Biochemist: The target is a bacterial HTH tetR-type domain-containing protein: MTDAAPQRSDALKNREAILQVAHDALAESPNASLNSIAKRAGVGPGTLYRHFPTREALLLEVHQHDVKRLVASVPDVLAAHAPLDALRQWFTTLASYVRIKHGLGDALHSAAAQEAVSASWPPVTAAVGQLLDACERAGEVRPGIDPVDVIMLLSCLWRTPDTPEGAAQAQRLLELAIDGFRP

The starting design is a 65-residue minibinder: WKEAIRRALENPDPDEGVEILVDEIFREDDKFVRVHLVDVLMDYAERNGIDADEALRRLIEALRQ

Predicted structure:
């Protein structure tokens, strides 16, 4: 018989594991069902429902999970890449996360969802600032670029269609914006 | 900013509509409204046959000023 401590740890891991599985499933198919996500995560539908009573609740938690991971990734991408390449990869990842939720359209229109998205701005802005600071130190971007302006310009990336043509457009728009930041 | 959107959407010249939206983006202090206005600009450009690259280039030029 297992004691209660492993069960509590398993419940916390179940939530985070469900969120990662949901992220992966939604990235592959925006129409992924809650039941298919539960099966893929190795949990029963009742377990999924207890964690995420609605599809909106799941999608909102996936958004928050993705933002936290993306913000936390800044040191790793800067260690692995030259600063401007780190900025490129970071924004490409951000665009893919936002496109998942954008593809789900009006499902995230509640006041609670809007407030949660608004709360993402400060840590995202700080992460962009870190990337821009590294780029400036390397001479790859001009000084004085406001992280908010960068987010504003690159917000166009999450509008592009989820097609090969849309991906090519997003890459072209990313490079055009980066050219605008150069000295 | 809502008035600027109406002025742009009602403008018979799409190039002037783009200019109205770009100008308003840089007048606006609220960052969420600025991102919304970028979304409006890109949608406006698409509906009027203006290349997304061209719309973004105009934003970049305004930013460098």
């Amino acid at each position: 018989m297992t004691d209660a401590a492993p069960q509590r740890s398993d419940a916390l891991k179940n939530r985070e594991a469900i969120l990662q599985v949901a992220h992966d499933a939604l990235a592959e198919s925006p129409n992924a069902s809650l039941n298919s996500i539960a099966k893929r995560a190795g949990v029963g539908p009742g377990t999924l429902y207890r964690h995420f009573p609605t599809r909106e609740a799941l999608l909102l938690e996936v958004h928050q999970h993705d933002v936290k991971r993306l913000v936390a990734s800044v040191p790793d991408v800067l260690a692995a890449h030259a600063p401007l390449d780190a900025l490129r990869q970071w924004f490409t990842t951000l665009a893919s996360y936002v496109r998942i939720k954008h593809g789900l359209g009006d499902a995230l229109h509640s006041a609670a969802a809007q407030e949660a998205v608004s709360a993402s701005w400060p840590p995202v802005t700080a992460a962009v600032g870190q990337l821009l600071d590294a780029c400036e130190r390397a001479g790859e971007v001009r000084p004085g670029i406001d992280p908010v302006d960068v987010i504003m310009l690159l917000s166009c990336l999450w509008r592009t269609p989820d097609t090969p043509e849309g991906a090519a457009q997003a890459q072209r728009l990313l490079e055009l914006a980066i050219d605008g930041f150069r000295p | 900013w809502k008035e600027a959107i109406r002025r742009a959407l009602e403008n018979p010249d799409p190039d002037e509509g783009v200019e109205i939206l770009v100008d308003e983006i840089f007048r606006e202090d609220d960052k969420f409204v600025r991102v919304h206005l970028v979304d409006v600009l890109m949608d406006y450009a698409e509906r009027n046959g203006i290349d997304a690259d061209e719309a973004l280039r105009r934003l970049i030029e305004a930013l460098r000023q």

Where does it sit?

Structural biologist: On a mostly helical surface. Every structure and binding effect here is a computational prediction, not a measurement. Residues numbered above 100 are the target's, the rest the binder's. Binder helix 2 touches M152, helix 3 runs from W121 to R159, and helix 4 covers L153, L173 and L176.

Biochemist: I25, in helix 2, rests against M152. What does I25→H do?

Structural biologist: Predicted affinity is much lower, and the starting design remains the running best. No reliable binding arrangement emerges. A polar ring probably substitutes poorly for a hydrocarbon beside methionine, and may also disturb the binder's fold.

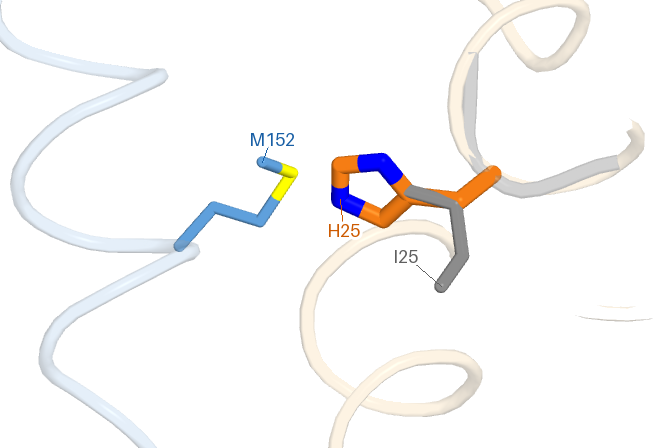
I25→H near M152, overlaid on the earlier pose, with old side chains gray, new ones orange and target residues blue. These views use one predicted model apiece and draw its polar contacts as dashes; the text follows the consensus of the predictions, so the two can differ.

Biochemist: How about D53→A, E61→R and L63→Y in helix 4? D53 forms a salt bridge with R172, E61 has no stable contact, and L63 lies against D149 and L153.

Structural biologist: This design outperforms in silico and becomes the running best. Y63 keeps those neighbors, reaches F181 and hydrogen-bonds to D149. A53 only grazes L173 and L176, and R61 stays unengaged. Tyrosine's ring and hydroxyl plausibly suit this partly oily, partly charged patch, though the replacements share the credit.

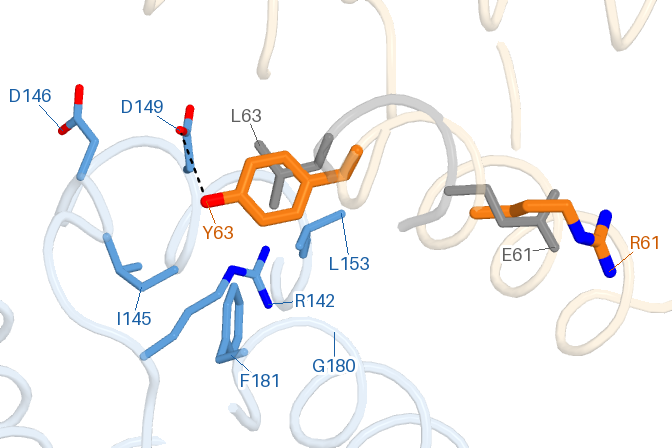
L63→Y and E61→R, with D149, L153 and F181.

Biochemist: And Y63→A, at the residue touching D149, L153 and F181?

Structural biologist: It underperforms badly in silico, with no convincing docked structure. A methyl group presumably cannot fill the space the ring occupied. Y63 stays.

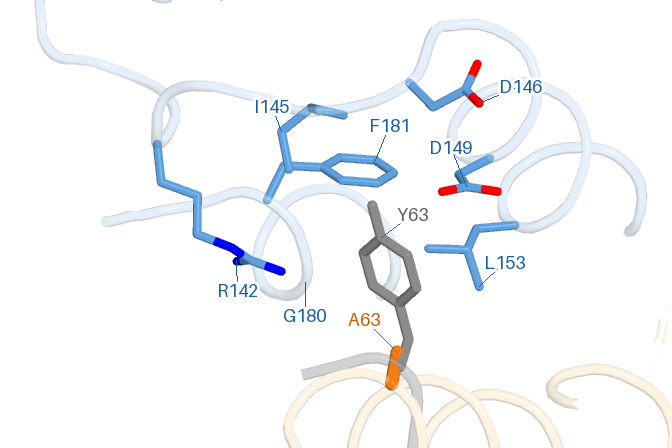
Y63→A overlaid on the earlier pose, near D149, L153 and F181.

Biochemist: L59, also in helix 4, contacts L153. What about L59→M?

Structural biologist: Predicted affinity is about the same, so the running best stands. M59 still meets L153, suggesting that either hydrophobic side chain serves.

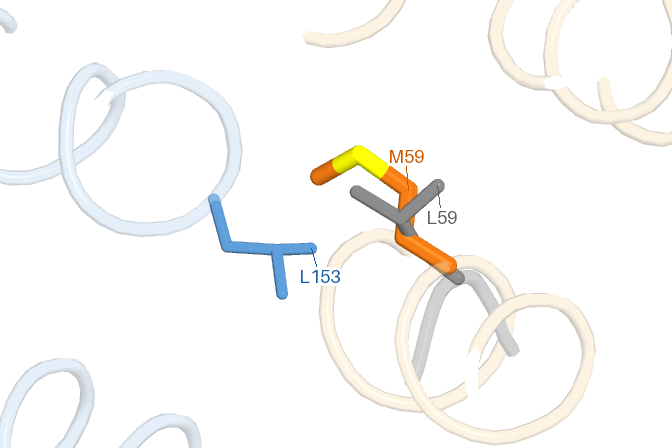
L59→M beside L153.

Biochemist: Take K31→V and V38→Y in helix 3, with Y63→E. K31 touches V148 and pairs with D146, V38 touches M152, and Y63 hydrogen-bonds to D149.

Structural biologist: Predicted affinity is lower, and none is kept. V31 retains V148 without the salt bridge, while Y38 spans M152 and R159. E63 pairs with R142 but abandons L153 and F181 and puts negative charge beside D149, a plausible cost that cannot be separated from the others.

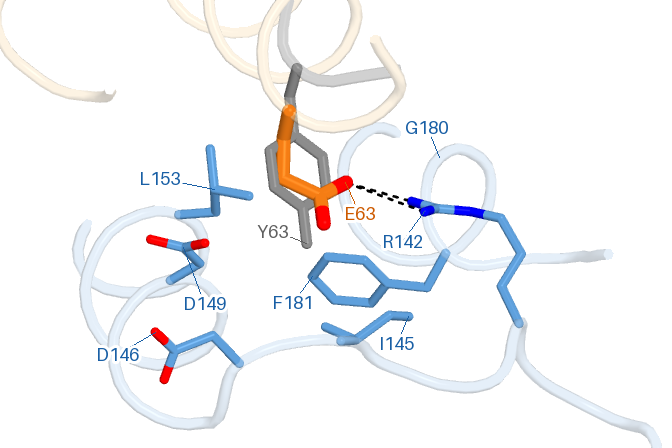
Y63→E among R142, D149, L153 and F181.

Biochemist: What of A53→I, R57→I and L59→R? A53 grazes L173 and L176, R57 leans on L176, and L59 on L153.

Structural biologist: The design underperforms heavily in silico and is dropped. The binder sits differently, with none of these positions in lasting contact. Arginine in the hydrophobic spot at 59 is one suspect, and added bulk at 53 another.

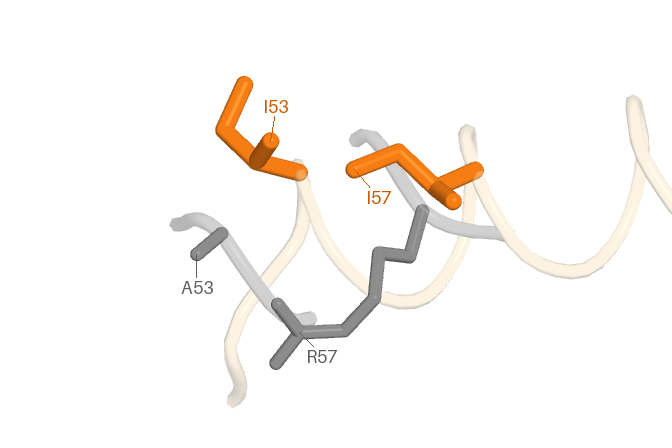
A53→I and R57→I, with the old binder overlaid on the new pose and no target residue near enough to draw.

Biochemist: D43, in helix 3, makes a salt bridge with R159. How does D43→S fare?

Structural biologist: It performs comparably in silico, leaving the running best in place. S43 hardly reaches R159, so that bridge seems dispensable, perhaps because the binder has other acidic residues nearby.

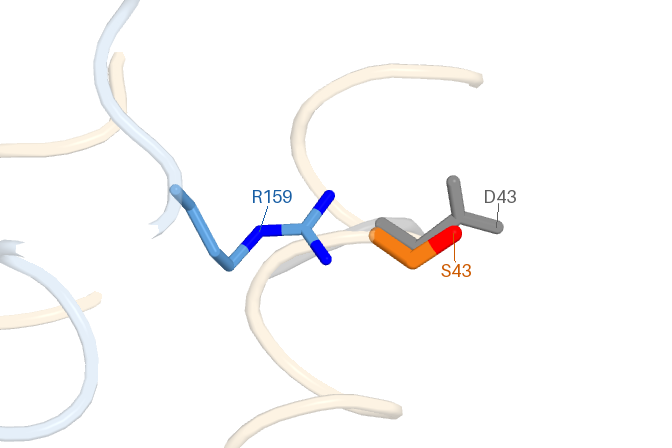
D43→S beside R159.

Biochemist: And A53→K alone, where alanine brushes L173 and L176?

Structural biologist: Predicted affinity is far lower, and no credible complex forms. A long, positive side chain may crowd those leucines and repel nearby R172. A53 stays.

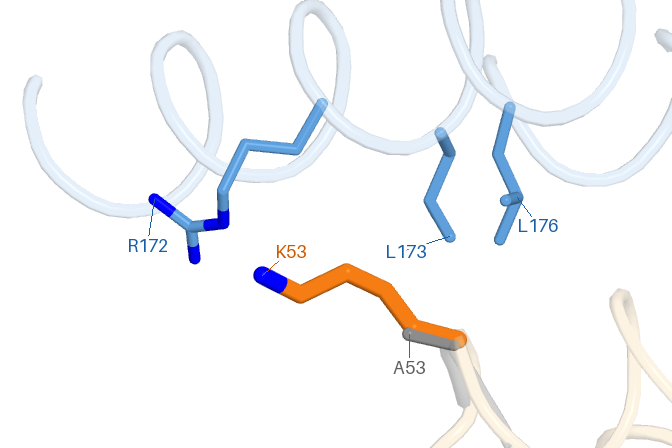
A53→K overlaid on the earlier pose, near R172, L173 and L176.

Biochemist: Consider F32→Q and V35→L in helix 3, with A52→H in helix 4. The old residues contact W121, M152 and L173, respectively.

Structural biologist: Predicted affinity is higher, making this the running best. The binder shifts: Q32 only skims W121, L35 meets V148, and H52 hydrogen-bonds to the backbone of R159. V38 also reaches R159, while the K31 and D43 salt bridges go. The new seating may fit better overall, but no single replacement can be credited.

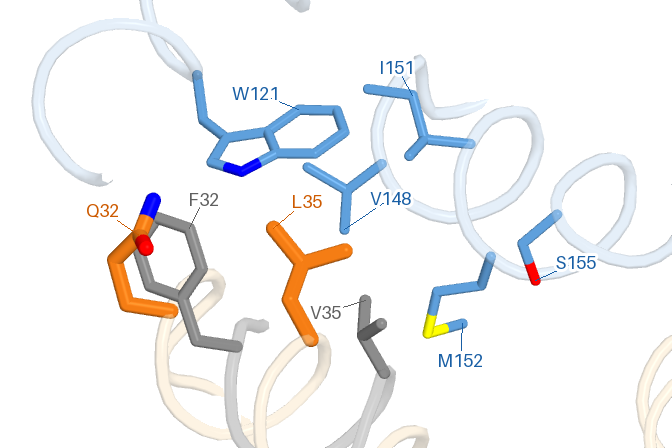
V35→L and F32→Q, near W121, V148 and M152.

Biochemist: Y44, in helix 3, has no persistent target contact. What about Y44→H?

Structural biologist: Predicted affinity is essentially unchanged, as is the running best. H44 also stays off the interface, which probably explains it.

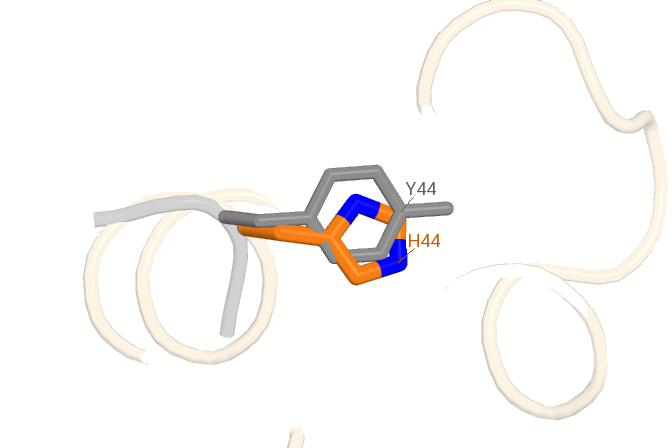
Y44→H, with no target residue near enough to draw.

Biochemist: How do E19→R in helix 2, D29→S in a loop, and K31→L do? Of the old residues, only K31 holds a contact, with V148.

Structural biologist: Together they outperform in silico, giving a new running best. L31 nestles against W121, V148 and I151, S29 brushes V148, and R19 makes no regular contact. Q32 gains a hydrogen bond to S118, while H52 loses its bond. Leucine seems suited to that hydrophobic cluster, although the replacements also remove negative charge near the target's D146 or elsewhere, which could contribute.

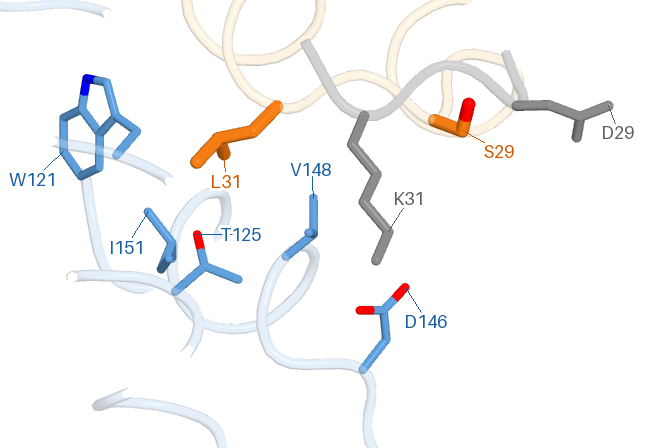
K31→L and D29→S, with W121, V148 and I151.

Biochemist: What about L31→V, Q32→E and D39→M, all in helix 3? L31 occupies that cluster, Q32 bonds to S118 and touches W121, and D39 pairs with R159.

Structural biologist: They underperform in silico and are not carried forward. V31 loses I151, and M39 touches R159 without pairing charges. E32 adds a hydrogen bond to W121, which apparently does not offset such losses.

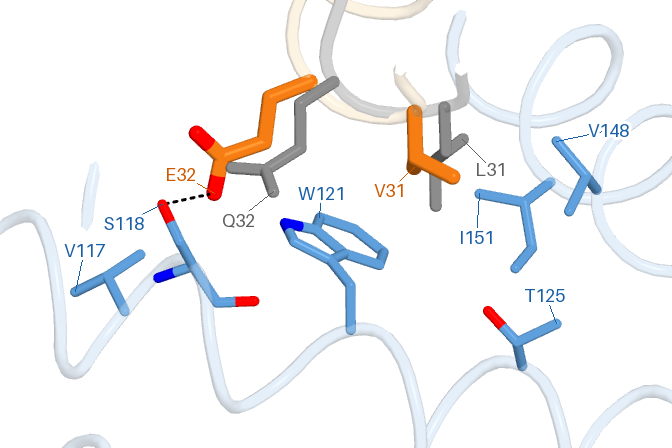
Q32→E and L31→V, with S118, W121, V148 and I151.

Biochemist: R61 now lies against L176. What does R61→M do?

Structural biologist: Predicted affinity is higher, and this becomes the running best. M61 touches the same leucine, so no new partner explains the gain. An uncharged, hydrophobic side chain may simply suit it better.

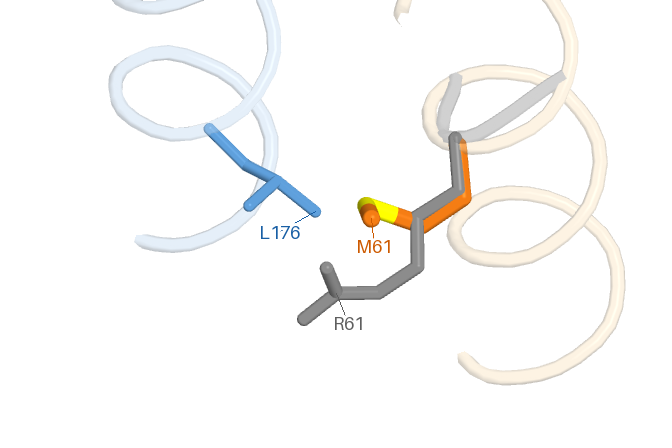
R61→M beside L176.

Biochemist: Take R34→Y, L35→N and R57→K. R34, in helix 3, pairs with D149 and touches V148 and M152. L35 contacts W121 and has a backbone hydrogen bond with R159, while R57 grazes L173 and L176.

Structural biologist: Predicted affinity is much lower, so the running best holds. Y34 trades the salt bridge for a hydrogen bond and loses M152, N35 scarcely reaches its partners, and K57 still only grazes. Weaker charge pairing and hydrophobic packing are likely contributors.

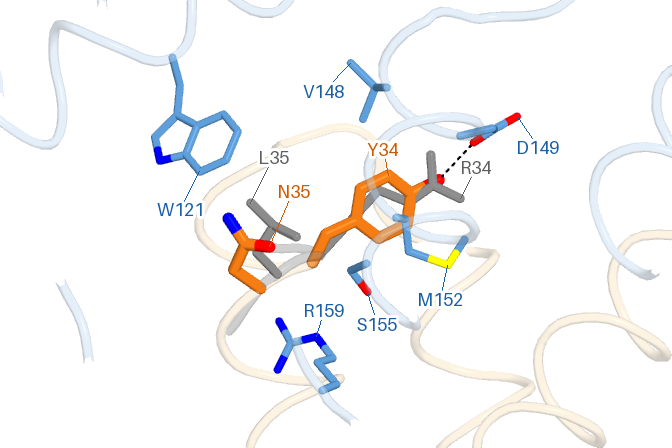
R34→Y and L35→N, with W121, D149, M152 and R159.

Biochemist: And S29→A, L35→E and L59→K? S29 brushes V148, L35 rests on W121, and L59 now meets M152.

Structural biologist: This design underperforms severely in silico and is set aside. It yields no trustworthy arrangement to inspect, but placing charges at hydrophobic contacts is a likely cause.

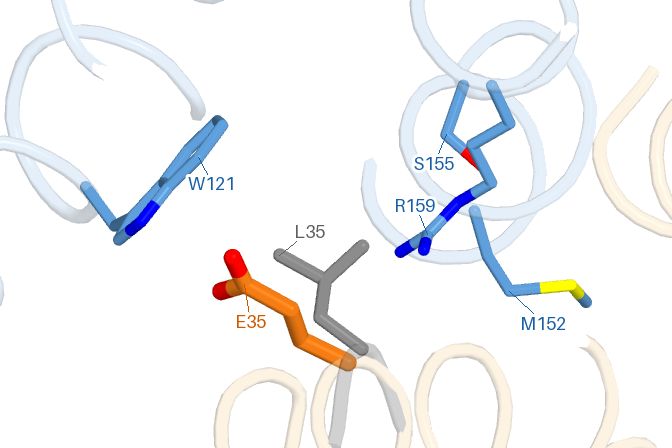
L35→E overlaid on the earlier pose, near W121, M152 and R159.

Biochemist: F26, in helix 2, sits against M152. What about F26→Y?

Structural biologist: In silico it is about level with the running best, which stays. Y26 keeps the M152 contact, and its hydroxyl appears to add little.

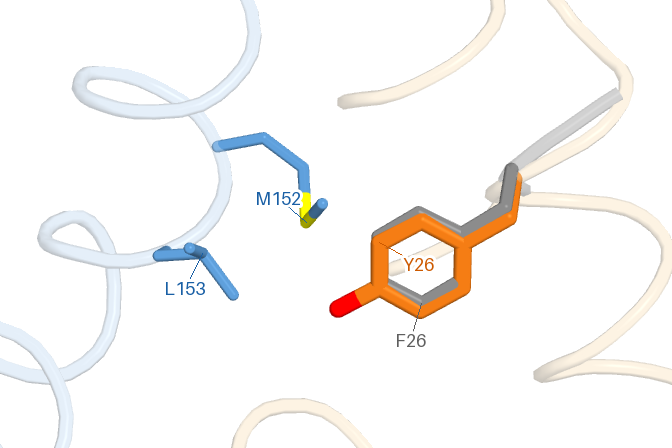
F26→Y, with M152 and L153.

Biochemist: What of L35→I, A53→D and Y63→L? L35 touches W121 and R159, and A53 touches Q169. Y63 now hydrogen-bonds to R142 while lying against D149, L153 and F181.

Structural biologist: Predicted affinity is lower, and none is adopted. I35 contacts W121, S155 and W158, and D53 restores the R172 salt bridge. L63 loses L153 and the hydrogen bond, which may outweigh those gains, though its effect is not isolated.

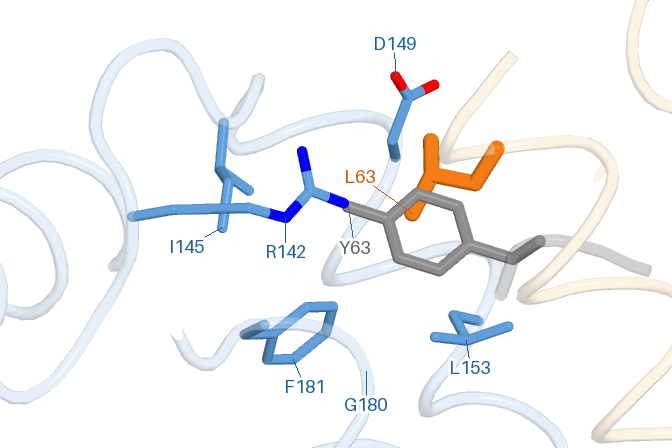
Y63→L, with R142, D149, L153 and F181.

Biochemist: Which design comes out best overall?

Structural biologist: The one that introduces R61→M. Its predicted affinity is far higher than the starting design's, and its interface is modelled with confidence. It carries E19→R, D29→S, K31→L, F32→Q, V35→L, A52→H, D53→A, E61→M and L63→Y.

Its sequence is: WKEAIRRALENPDPDEGVRILVDEIFRESDLQVRLHLVDVLMDYAERNGIDHAEALRRLIMAYRQ

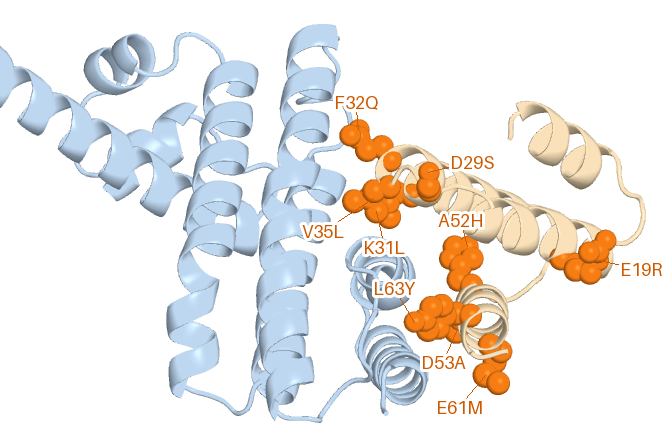
The final complex, with the target pale blue, the binder pale orange and side chains that differ from the start as orange spheres.

Biochemist: So what does this target want from a binder?

Structural biologist: The predictions favor broad hydrophobic coverage with polar partners at its edges. I25, F26, V38 and L59 gather around M152, L31 and L35 lie against W121, and L56, I60 and M61 cover the stretch from C156 to A177. Tyrosine at 63 offers both a ring for L153 and F181 and a hydroxyl for D149 or R142. Around these, R34 pairs with D149, D39 with R159, and Q32 hydrogen-bonds to S118.

Single replacements give the firmest guidance: keep isoleucine over histidine at 25, tyrosine over alanine at 63, alanine over lysine at 53, and methionine over arginine at 61. Combined replacements also argue, less certainly, against polar or charged side chains at 35 and 59, and against an acid at 63. Positions 43 and 44 look tolerant, as do conservative changes at 26 and 59. An added salt bridge is unlikely to pay if it costs hydrophobic packing.